# Mutating a nanobody against a SufE family protein

The target is a SufE family protein from a Chromatiales bacterium.

Target sequence: METLERIIETFEFFEDWEDRYRYLEELGERLSAFPEGLKTPEHLVHGCVSQVWVVAEPQPGSQPTVLRFRGDSDTPIIKGILAILLAMYDGRTPDEALALEPDELFQRLGIYEHLSPNRHVGVYAMVEKFRNLARACRRAA

Starting nanobody, numbered sequentially along the chain: QVQLVESGGGLVQAGGSLRLSCAASGSISRFFTMGWYRQAPGKQRELVAAILSSGTIGYADSVKGRFTLSRDNAKNTVYLQMNSLKPEDTAVYYCNVLDLGSYWGQGTQVTVSS

A model of the two together, with the target as the first chain:
């Protein structure tokens, strides 16, 4: 929540796309390391030109149960967009995660306006992966 | 783990100047975007000046032309030069790396009397 609020504030503070692009790359470079053993076909986001992996798991001992999301990408700008999604989705219950509207946020930040069509498709696929993981965790609860 | 310590606040008359410093303990990566926030009593904390890792600097409209932000990477220190101060600038000022969770220092009080 607070990390997402600061990301939004920074985007709105620096309106030039070159500045926002570099900030996205910074966000991606600062993501926690993602284990090589988790880079499997099951965790891959299909429909992305870039390689993107996302996993989710219930946080042990949480009440109500909240989800831990992790992810990685081989492409700096996509990894930065993934960092925004992680800030939105991490620490949420499955029902809270399914209520999120990341497409509205990406529109507000101008991200969709500045992506090529192939990257648009990839970002939609990333969002759907987060939703599918939340649905799967809800059923297991 | 990085801790940020603000200093340089004080009491000054309207039209005066202050220079705030933000010293980091430990090393700050060149990839960190840093900024100065302020919080007046009963108001939400607001970002007033920031510098991206690329070196691009931005300012809130309320302080443009009066505040100047600079960064000394060798000293892990960010400065905020505040000129032409107004009573509306009265607040506690905080520096932060813009995407560090909820870790805030104690800040430094700036009080501008008319």
């Amino acid at each position: 929540m607070e990390t997402l609020e600061r990301i939004i504030e920074t985007f709105e503070f620096f309106e030039d796309w070159e500045d926002r692009y570099r900030y996205l790359e910074e966000l991606g470079e600062r993501l926690s390391a993602f284990p090589e053993g988790l880079k499997t076909p099951e965790h891959l986001v299909h429909g992305c030109v870039s390689q993107v992996w996302v996993v989710a798991e219930p946080q042990p001992g949480s009440q109500p149960t909240v989800l831990r999301f992790r992810g990685d990408s081989d492409t700096p700008i996509i990894k930065g967009i993934l960092a925004i999604l992680l800030a939105m989705y991490d620490g949420r219950t499955p029902d809270e995660a399914l209520a999120l509207e990341p497409d509205e946020l990406f529109q507000r930040l101008g991200i969709y306006e500045h992506l090529s069509p192939n990257r648009h498709v990839g970002v939609y696929a990333m969002v759907e992966k987060f939703r599918n993981l939340a649905r799967a965790c809800r059923r297991a609860a | 783990q990085v801790q940020l310590v603000e200093s340089g606040g004080g009491l000054v008359q309207a039209g005066g100047s202050l220079r705030l410093s933000c010293a980091a303990s430990g090393s700050i990566s060149r990839f960190f975007t840093m900024g100065w926030y302020r919080q007046a009593p009963g108001k939400q904390r607001e970002l007033v000046a920031a510098i991206l890792s690329s070196g691009t600097i931005g300012y809130a409209d309320s302080v443009k032309g009066r505040f100047t932000l600079s960064r000394d990477n060798a000293k892990n220190t960010v400065y905020l030069q505040m000129n032409s101060l107004k009573p509306e600038d009265t607040a506690v000022y905080y520096c932060n790396v813009l995407d560090l969770g909820s870790y805030w220092g104690q800040g430094t009080q700036v009080t501008v009397s008319s």

All structures and binding effects here are computed predictions, not measurements.

## Design 1: isoleucine in place of Thr56

The binder's Thr56, in CDR2, lies against target Phe14 and Asp19 and hydrogen-bonds to the latter. With isoleucine there, the prediction is about level, and the starting design remains the incumbent. Isoleucine touches both residues without the hydrogen bond, so added nonpolar contact may offset the loss.

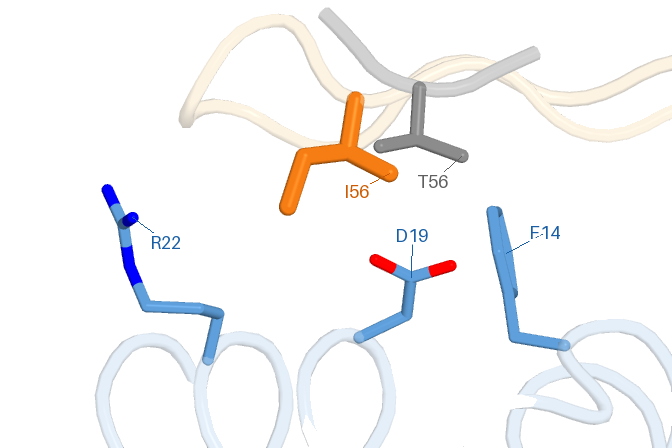
Isoleucine (orange) in place of Thr56 (gray), with target Phe14, Asp19 and Arg22 (blue). Dashes in these pictures mark polar contacts in a single prediction; a bond that most other predictions lack is treated as absent in the text.

## Design 2: lysine in place of Phe31, proline in place of Thr33, serine in place of Gly58

In CDR1, Phe31 grazes target Glu26 and Arg30, while Thr33 hydrogen-bonds to Glu26. Gly58 in CDR2 skims target Phe13 and Phe14. The triple mutant comes out ahead in the prediction and becomes the incumbent.

Lys31 finds no lasting partner, Pro33 rests on target Arg30, and Ser58 fits against both phenylalanines while hydrogen-bonding to the Phe13 backbone. Binder Ser53 and Ser54 gain backbone hydrogen bonds to target Glu26, though bonds to Asp19 and Arg6 disappear. A better-seated CDR2 may explain the gain, but no mutation can be credited alone.

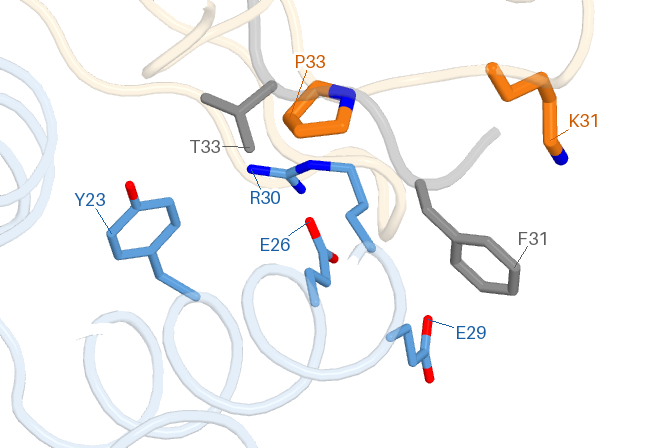
Proline in place of Thr33 and lysine in place of Phe31, with target Tyr23, Glu26, Glu29 and Arg30.

## Design 3: valine in place of Leu52, aspartate in place of Asn96

Leu52 in CDR2 nestles among target Phe14, Arg22 and Tyr23, while Asn96 in CDR3 just reaches target Arg6. This design falls behind the incumbent. Asp96 forms a salt bridge with Arg6, but Val52 retains only Phe14. The shorter side chain probably loses more than the charge pair returns.

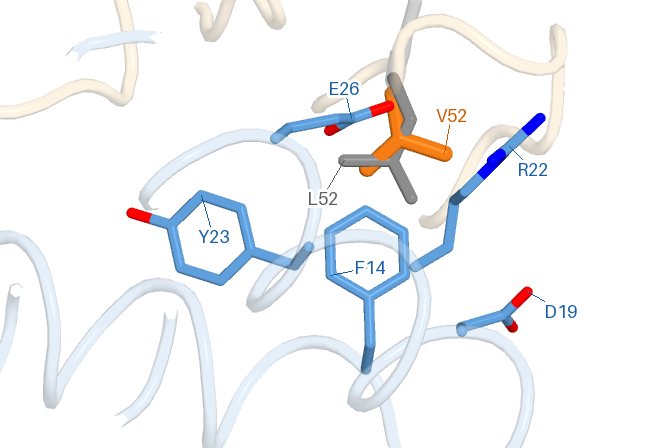
Valine in place of Leu52, with target Phe14, Asp19, Arg22, Tyr23 and Glu26.

## Design 4: arginine in place of Ser53, glycine in place of Ser58

Both CDR2 serines make hydrogen bonds, Ser53 to target Glu26 and Ser58 to the target's Phe13 backbone. Replacing them leaves the prediction essentially unchanged, and the incumbent stays. Arg53 keeps a backbone bond to Glu26 and adds a salt bridge with target Glu29, while Gly58 gives up its hydrogen bond and most of its packing. The effects may cancel.

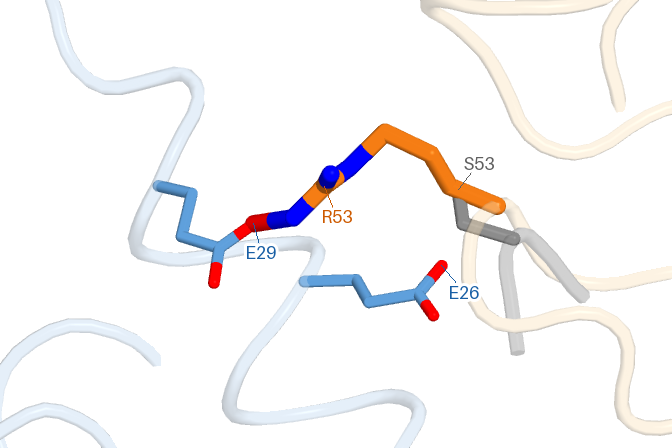
Arginine in place of Ser53, with target Glu26 and Glu29.

## Design 5: alanine in place of Ser53

The binder's Ser53 holds target Glu26 through both its backbone and its hydroxyl. Alanine comes out ahead in the prediction and is carried forward. Only the backbone bond remains, suggesting that the hydroxyl is dispensable, although the contacts do not explain why removing it helps.

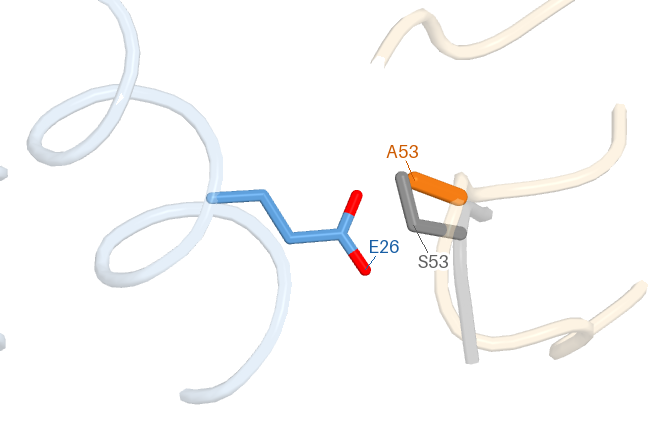
Alanine in place of Ser53, with target Glu26.

## Design 6: phenylalanine in place of Leu52

In the incumbent, Leu52 sits against target Phe14 and Tyr23. Phenylalanine puts the design far behind. The prediction yields no reliable binding arrangement, so there are no contacts to interpret. The rigid ring may be too bulky for this space.

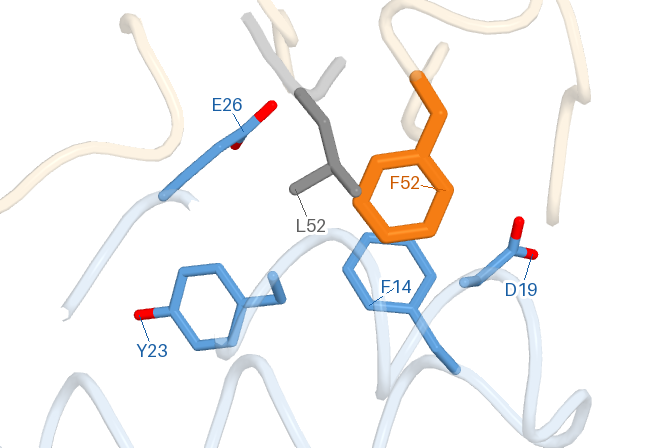
Phenylalanine in place of Leu52, with target Phe14, Asp19, Tyr23 and Glu26.

## Design 7: glutamine in place of Lys31, glutamate in place of Phe32, phenylalanine in place of Leu52

CDR1 meets target Arg30 through a backbone hydrogen bond from Lys31 and packing by Phe32, while Leu52 touches target Phe14 and Tyr23. The combination trails the incumbent by a wide margin.

Gln31 has no stable contact, Glu32 forms a salt bridge with Arg30, and Phe52 reaches target Phe14, Asp19 and Tyr23. Binder Ala53 and Ser54 lose their hydrogen bonds to target Glu26. Since Phe52 is also costly alone, it plausibly pushes CDR2 off that glutamate.

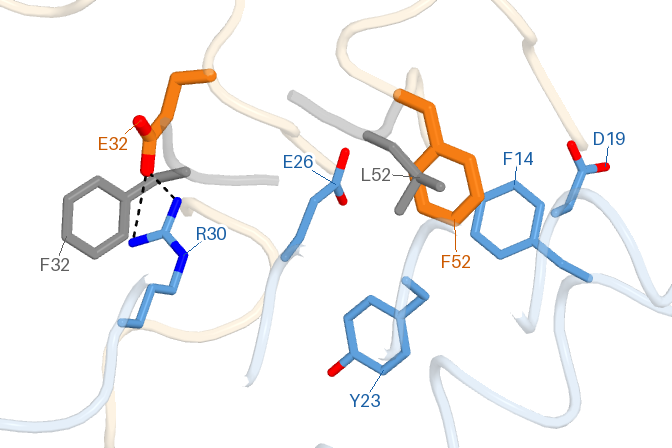
Phenylalanine in place of Leu52 and glutamate in place of Phe32, with target Phe14, Tyr23, Glu26 and Arg30.

## Design 8: isoleucine in place of Leu52, aspartate in place of Gly101

Binder Leu52 contacts target Phe14 and Tyr23, and Gly101 in CDR3 makes a backbone hydrogen bond to target Arg6. The result is roughly a tie, so neither mutation is kept. Ile52 preserves both aromatic contacts and adds target Asp19, while Asp101 keeps the backbone bond. Position 52 seems to tolerate another aliphatic side chain of leucine's size.

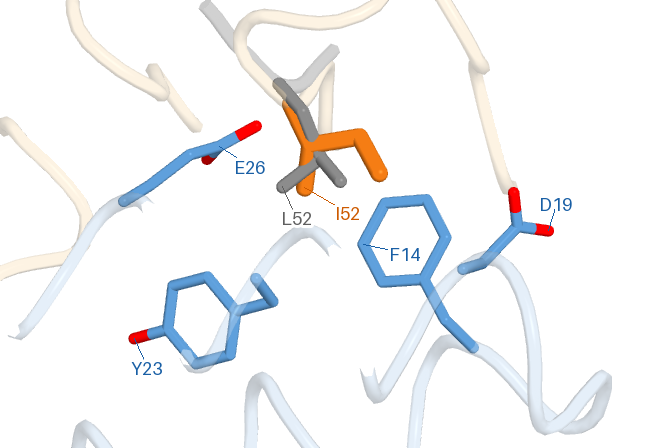
Isoleucine in place of Leu52, with target Phe14, Asp19, Tyr23 and Glu26.

## Design 9: serine in place of Leu52, glycine in place of Val97, phenylalanine in place of Leu98

Val97 and Leu98 in CDR3 make backbone hydrogen bonds to target Arg6. Leu98 also covers target Thr10, and Leu52 lies on target Phe14 and Tyr23. This design lands far behind in the prediction.

The binder shifts on the target. Ser52 hydrogen-bonds to target Asp19 but leaves Tyr23, Phe98 meets Tyr23 instead of Thr10, and Gly97 still holds Arg6. CDR2 loses its backbone bonds to target Glu26. Resizing both leucines may unseat the interface, though the mutations' separate effects are unknown.

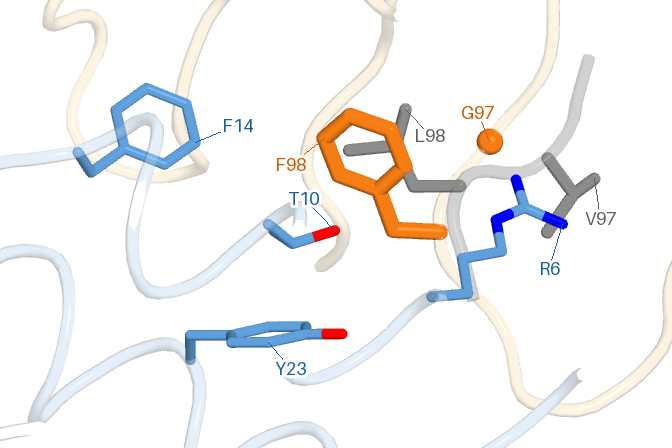
Phenylalanine in place of Leu98 and glycine in place of Val97, with target Arg6, Thr10, Phe14 and Tyr23.

## Design 10: glycine in place of Ala50, phenylalanine in place of Leu98

Ala50 in CDR2 tucks against target Phe13 and Phe14, and Leu98 contacts target Thr10 and Arg6. The prediction places the pair far behind the incumbent. Gly50 hardly reaches the two rings, while Phe98 spreads over target Thr10, Phe14 and Tyr23 without the backbone bond to Arg6. Binder Ala60 also loses Phe13. The missing methyl group, the larger ring or both could be responsible.

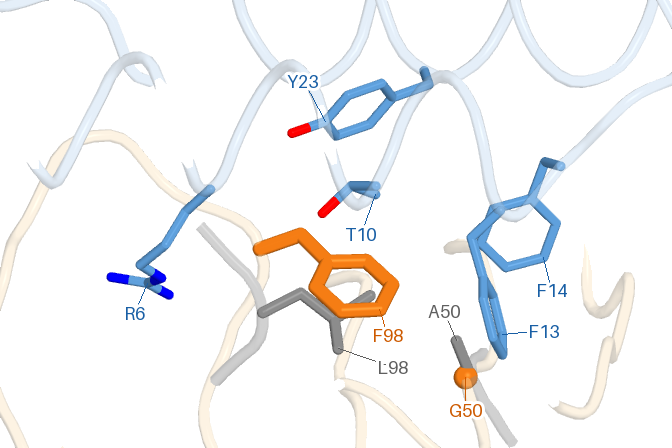
Phenylalanine in place of Leu98 and glycine in place of Ala50, with target Thr10, Phe13, Phe14 and Tyr23.

## Design 11: isoleucine in place of Thr56, threonine in place of Ile57

In CDR2, Thr56 now touches target Phe14 and Asp19 without a hydrogen bond, and Ile57 only brushes Phe14. The design comes out ahead, and both mutations join the incumbent.

Ile56 extends its packing to target Arg22, while Thr57 stays peripheral. The same isoleucine makes little difference in design 1, so it may help now because there is no hydrogen bond to sacrifice. A contribution from Thr57 cannot be excluded.

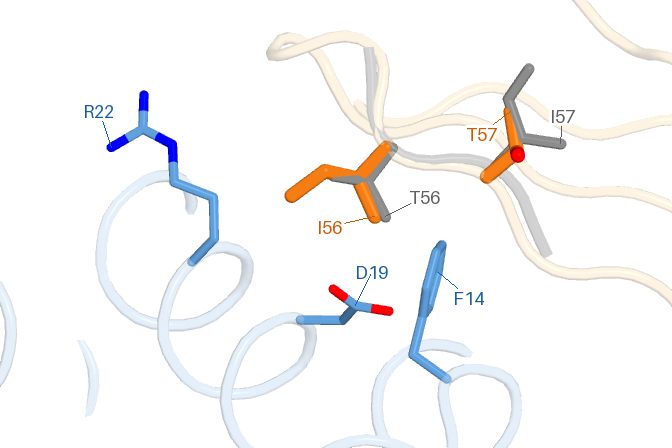
Isoleucine in place of Thr56 and threonine in place of Ile57, with target Phe14, Asp19 and Arg22.

## Design 12: glycine in place of Ala53, valine in place of Leu100

Ala53 in CDR2 and Leu100 in CDR3 make backbone hydrogen bonds to target Glu26 and Arg6, respectively. The prediction scarcely moves, and the incumbent stands. Both bonds survive, presumably because they depend little on these side chains.

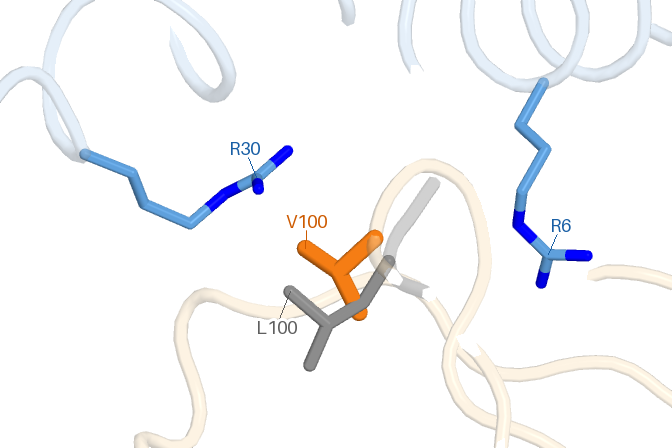
Valine in place of Leu100, with target Arg6 and Arg30.

## Design 13: glutamate in place of Phe32, tryptophan in place of Leu98

The binder's Phe32 leans on target Arg30, and its Leu98 on target Thr10. Together the mutations come out behind. Glu32 forms no salt bridge this time and only grazes Arg30, which also loses its bond to binder Lys31. Trp98 reaches target Glu2 and Arg6 and hydrogen-bonds to Thr10. The looser hold on Arg30, or tryptophan's bulk, may outweigh these additions.

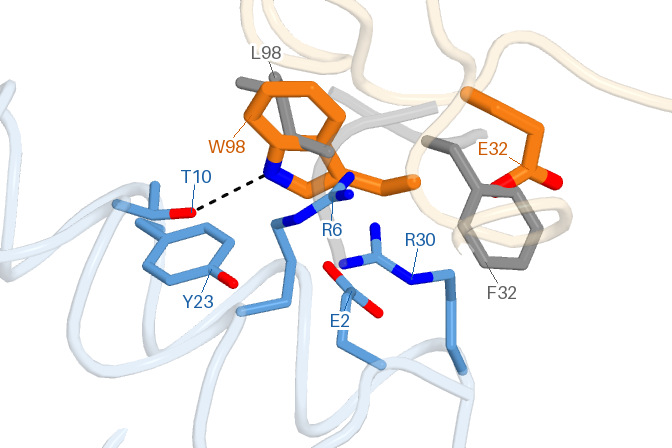
Tryptophan in place of Leu98 and glutamate in place of Phe32, with target Glu2, Arg6, Thr10 and Arg30.

## Design 14: threonine in place of Pro33, glycine in place of Ser58

Binder Pro33 now lightly touches target Thr10, Tyr23 and Arg30, while Ser58 lies against target Phe13 and Phe14 and bonds to the Phe13 backbone. Restoring the starting residues leaves the design behind in the prediction. Both make only marginal contact, and binder Ala60 loses Phe13, as in design 4. Weaker contact around Phe13 is a likely cause, though proline's rigidity may also matter.

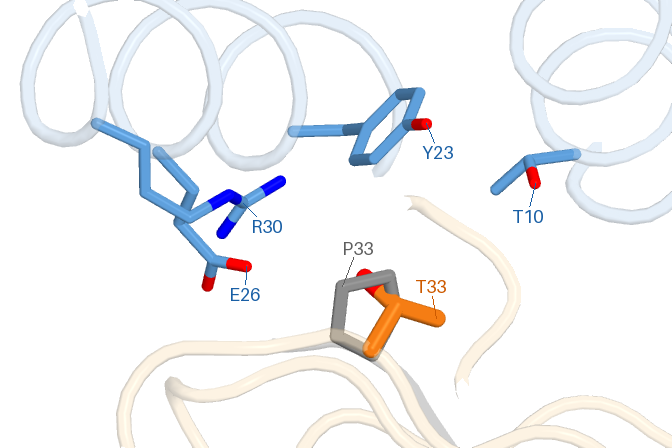
Threonine in place of Pro33, with target Thr10, Tyr23, Glu26 and Arg30.

## Design 15: aspartate in place of Ala53

The binder's Ala53 engages target Glu26 through a backbone hydrogen bond. Aspartate finishes about even with the incumbent and is not adopted. The bond persists despite the added negative charge, again suggesting that the backbone does the work here.

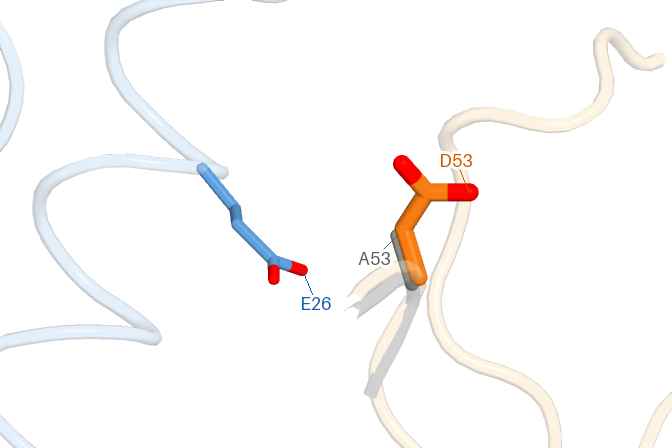
Aspartate in place of Ala53, with target Glu26.

## Design 16: glutamine in place of Phe32, lysine in place of Ser54, methionine in place of Ser58

Binder Phe32 covers target Arg30. In CDR2, Ser54 touches target Arg22 and hydrogen-bonds to Glu26, and Ser58 bonds to the target's Phe13 backbone. The prediction puts this design behind.

Gln32 has no steady partner, and Lys54 keeps only the backbone bond to Glu26. Met58 lies along target Phe13, Phe14 and Glu15 without a hydrogen bond. Losing the ring or either hydroxyl could account for the decline.

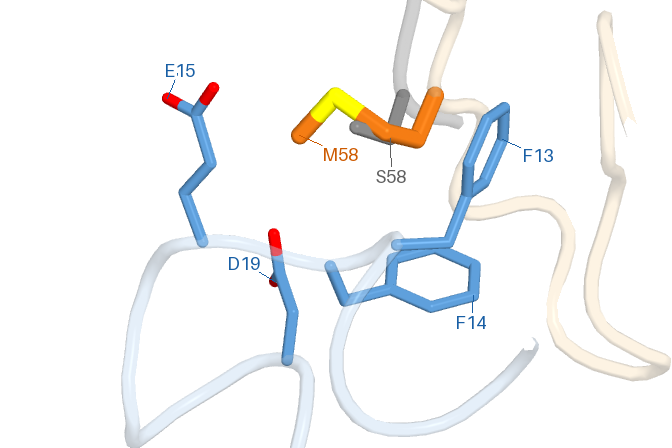
Methionine in place of Ser58, with target Phe13, Phe14, Glu15 and Asp19.

## Design 17: isoleucine in place of Tyr59

Tyr59 in CDR2 makes glancing contact with target Phe13. Isoleucine comes out about level, leaving the incumbent unchanged. Its contact is just as slight, so this side chain probably contributes little to the interface.

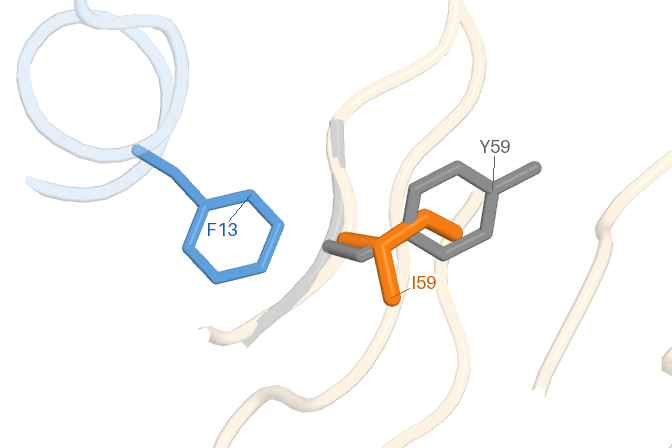
Isoleucine in place of Tyr59, with target Phe13.

## The final design and what the predictions favor

Design 11 is the overall best, far ahead of the start in the prediction and with a confidently modelled interface. It carries Lys31, Pro33 and Ser58 from design 2, Ala53 from design 5, and its own Ile56 and Thr57.

Final sequence: QVQLVESGGGLVQAGGSLRLSCAASGSISRKFPMGWYRQAPGKQRELVAAILASGITSYADSVKGRFTLSRDNAKNTVYLQMNSLKPEDTAVYYCNVLDLGSYWGQGTQVTVSS

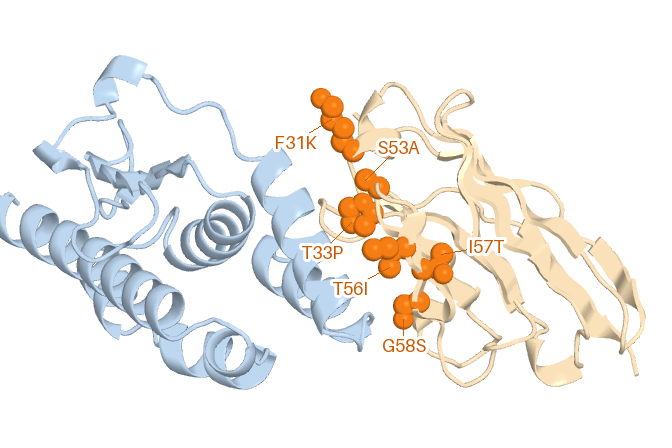
The final complex, with the target in pale blue, the binder in pale orange and side chains that differ from the start as orange spheres.

The predictions favor a binder that covers target Phe13 and Phe14 with small or aliphatic side chains: Leu47, Ala50, Leu52, Ile56 and Ala60. Serine suits position 58, where it combines packing with a hydrogen bond to the target backbone. Position 52, which also meets target Tyr23, does best with leucine or isoleucine.

Around this patch, the favored design holds target Glu26 through the backbone at positions 53 and 54 and the Ser54 hydroxyl. Alanine is preferred to serine at 53, with glycine and aspartate also tolerated. Target Arg30 is met by the Lys31 backbone, the Phe32 ring and a salt bridge from Asp99, a residue no design varies. In CDR3, Leu98 covers target Thr10 and the backbone at 100 bonds to target Arg6.

The clearest thing to avoid is phenylalanine at 52. On the evidence of combined mutations only, the predictions also disfavor smaller residues at 52, aromatics at 98, glycine at 50 and polar replacements for Phe32. No design that adds a salt bridge comes out ahead, which suggests that close fit and intact hydrogen bonds matter more to predicted binding than extra charge pairs.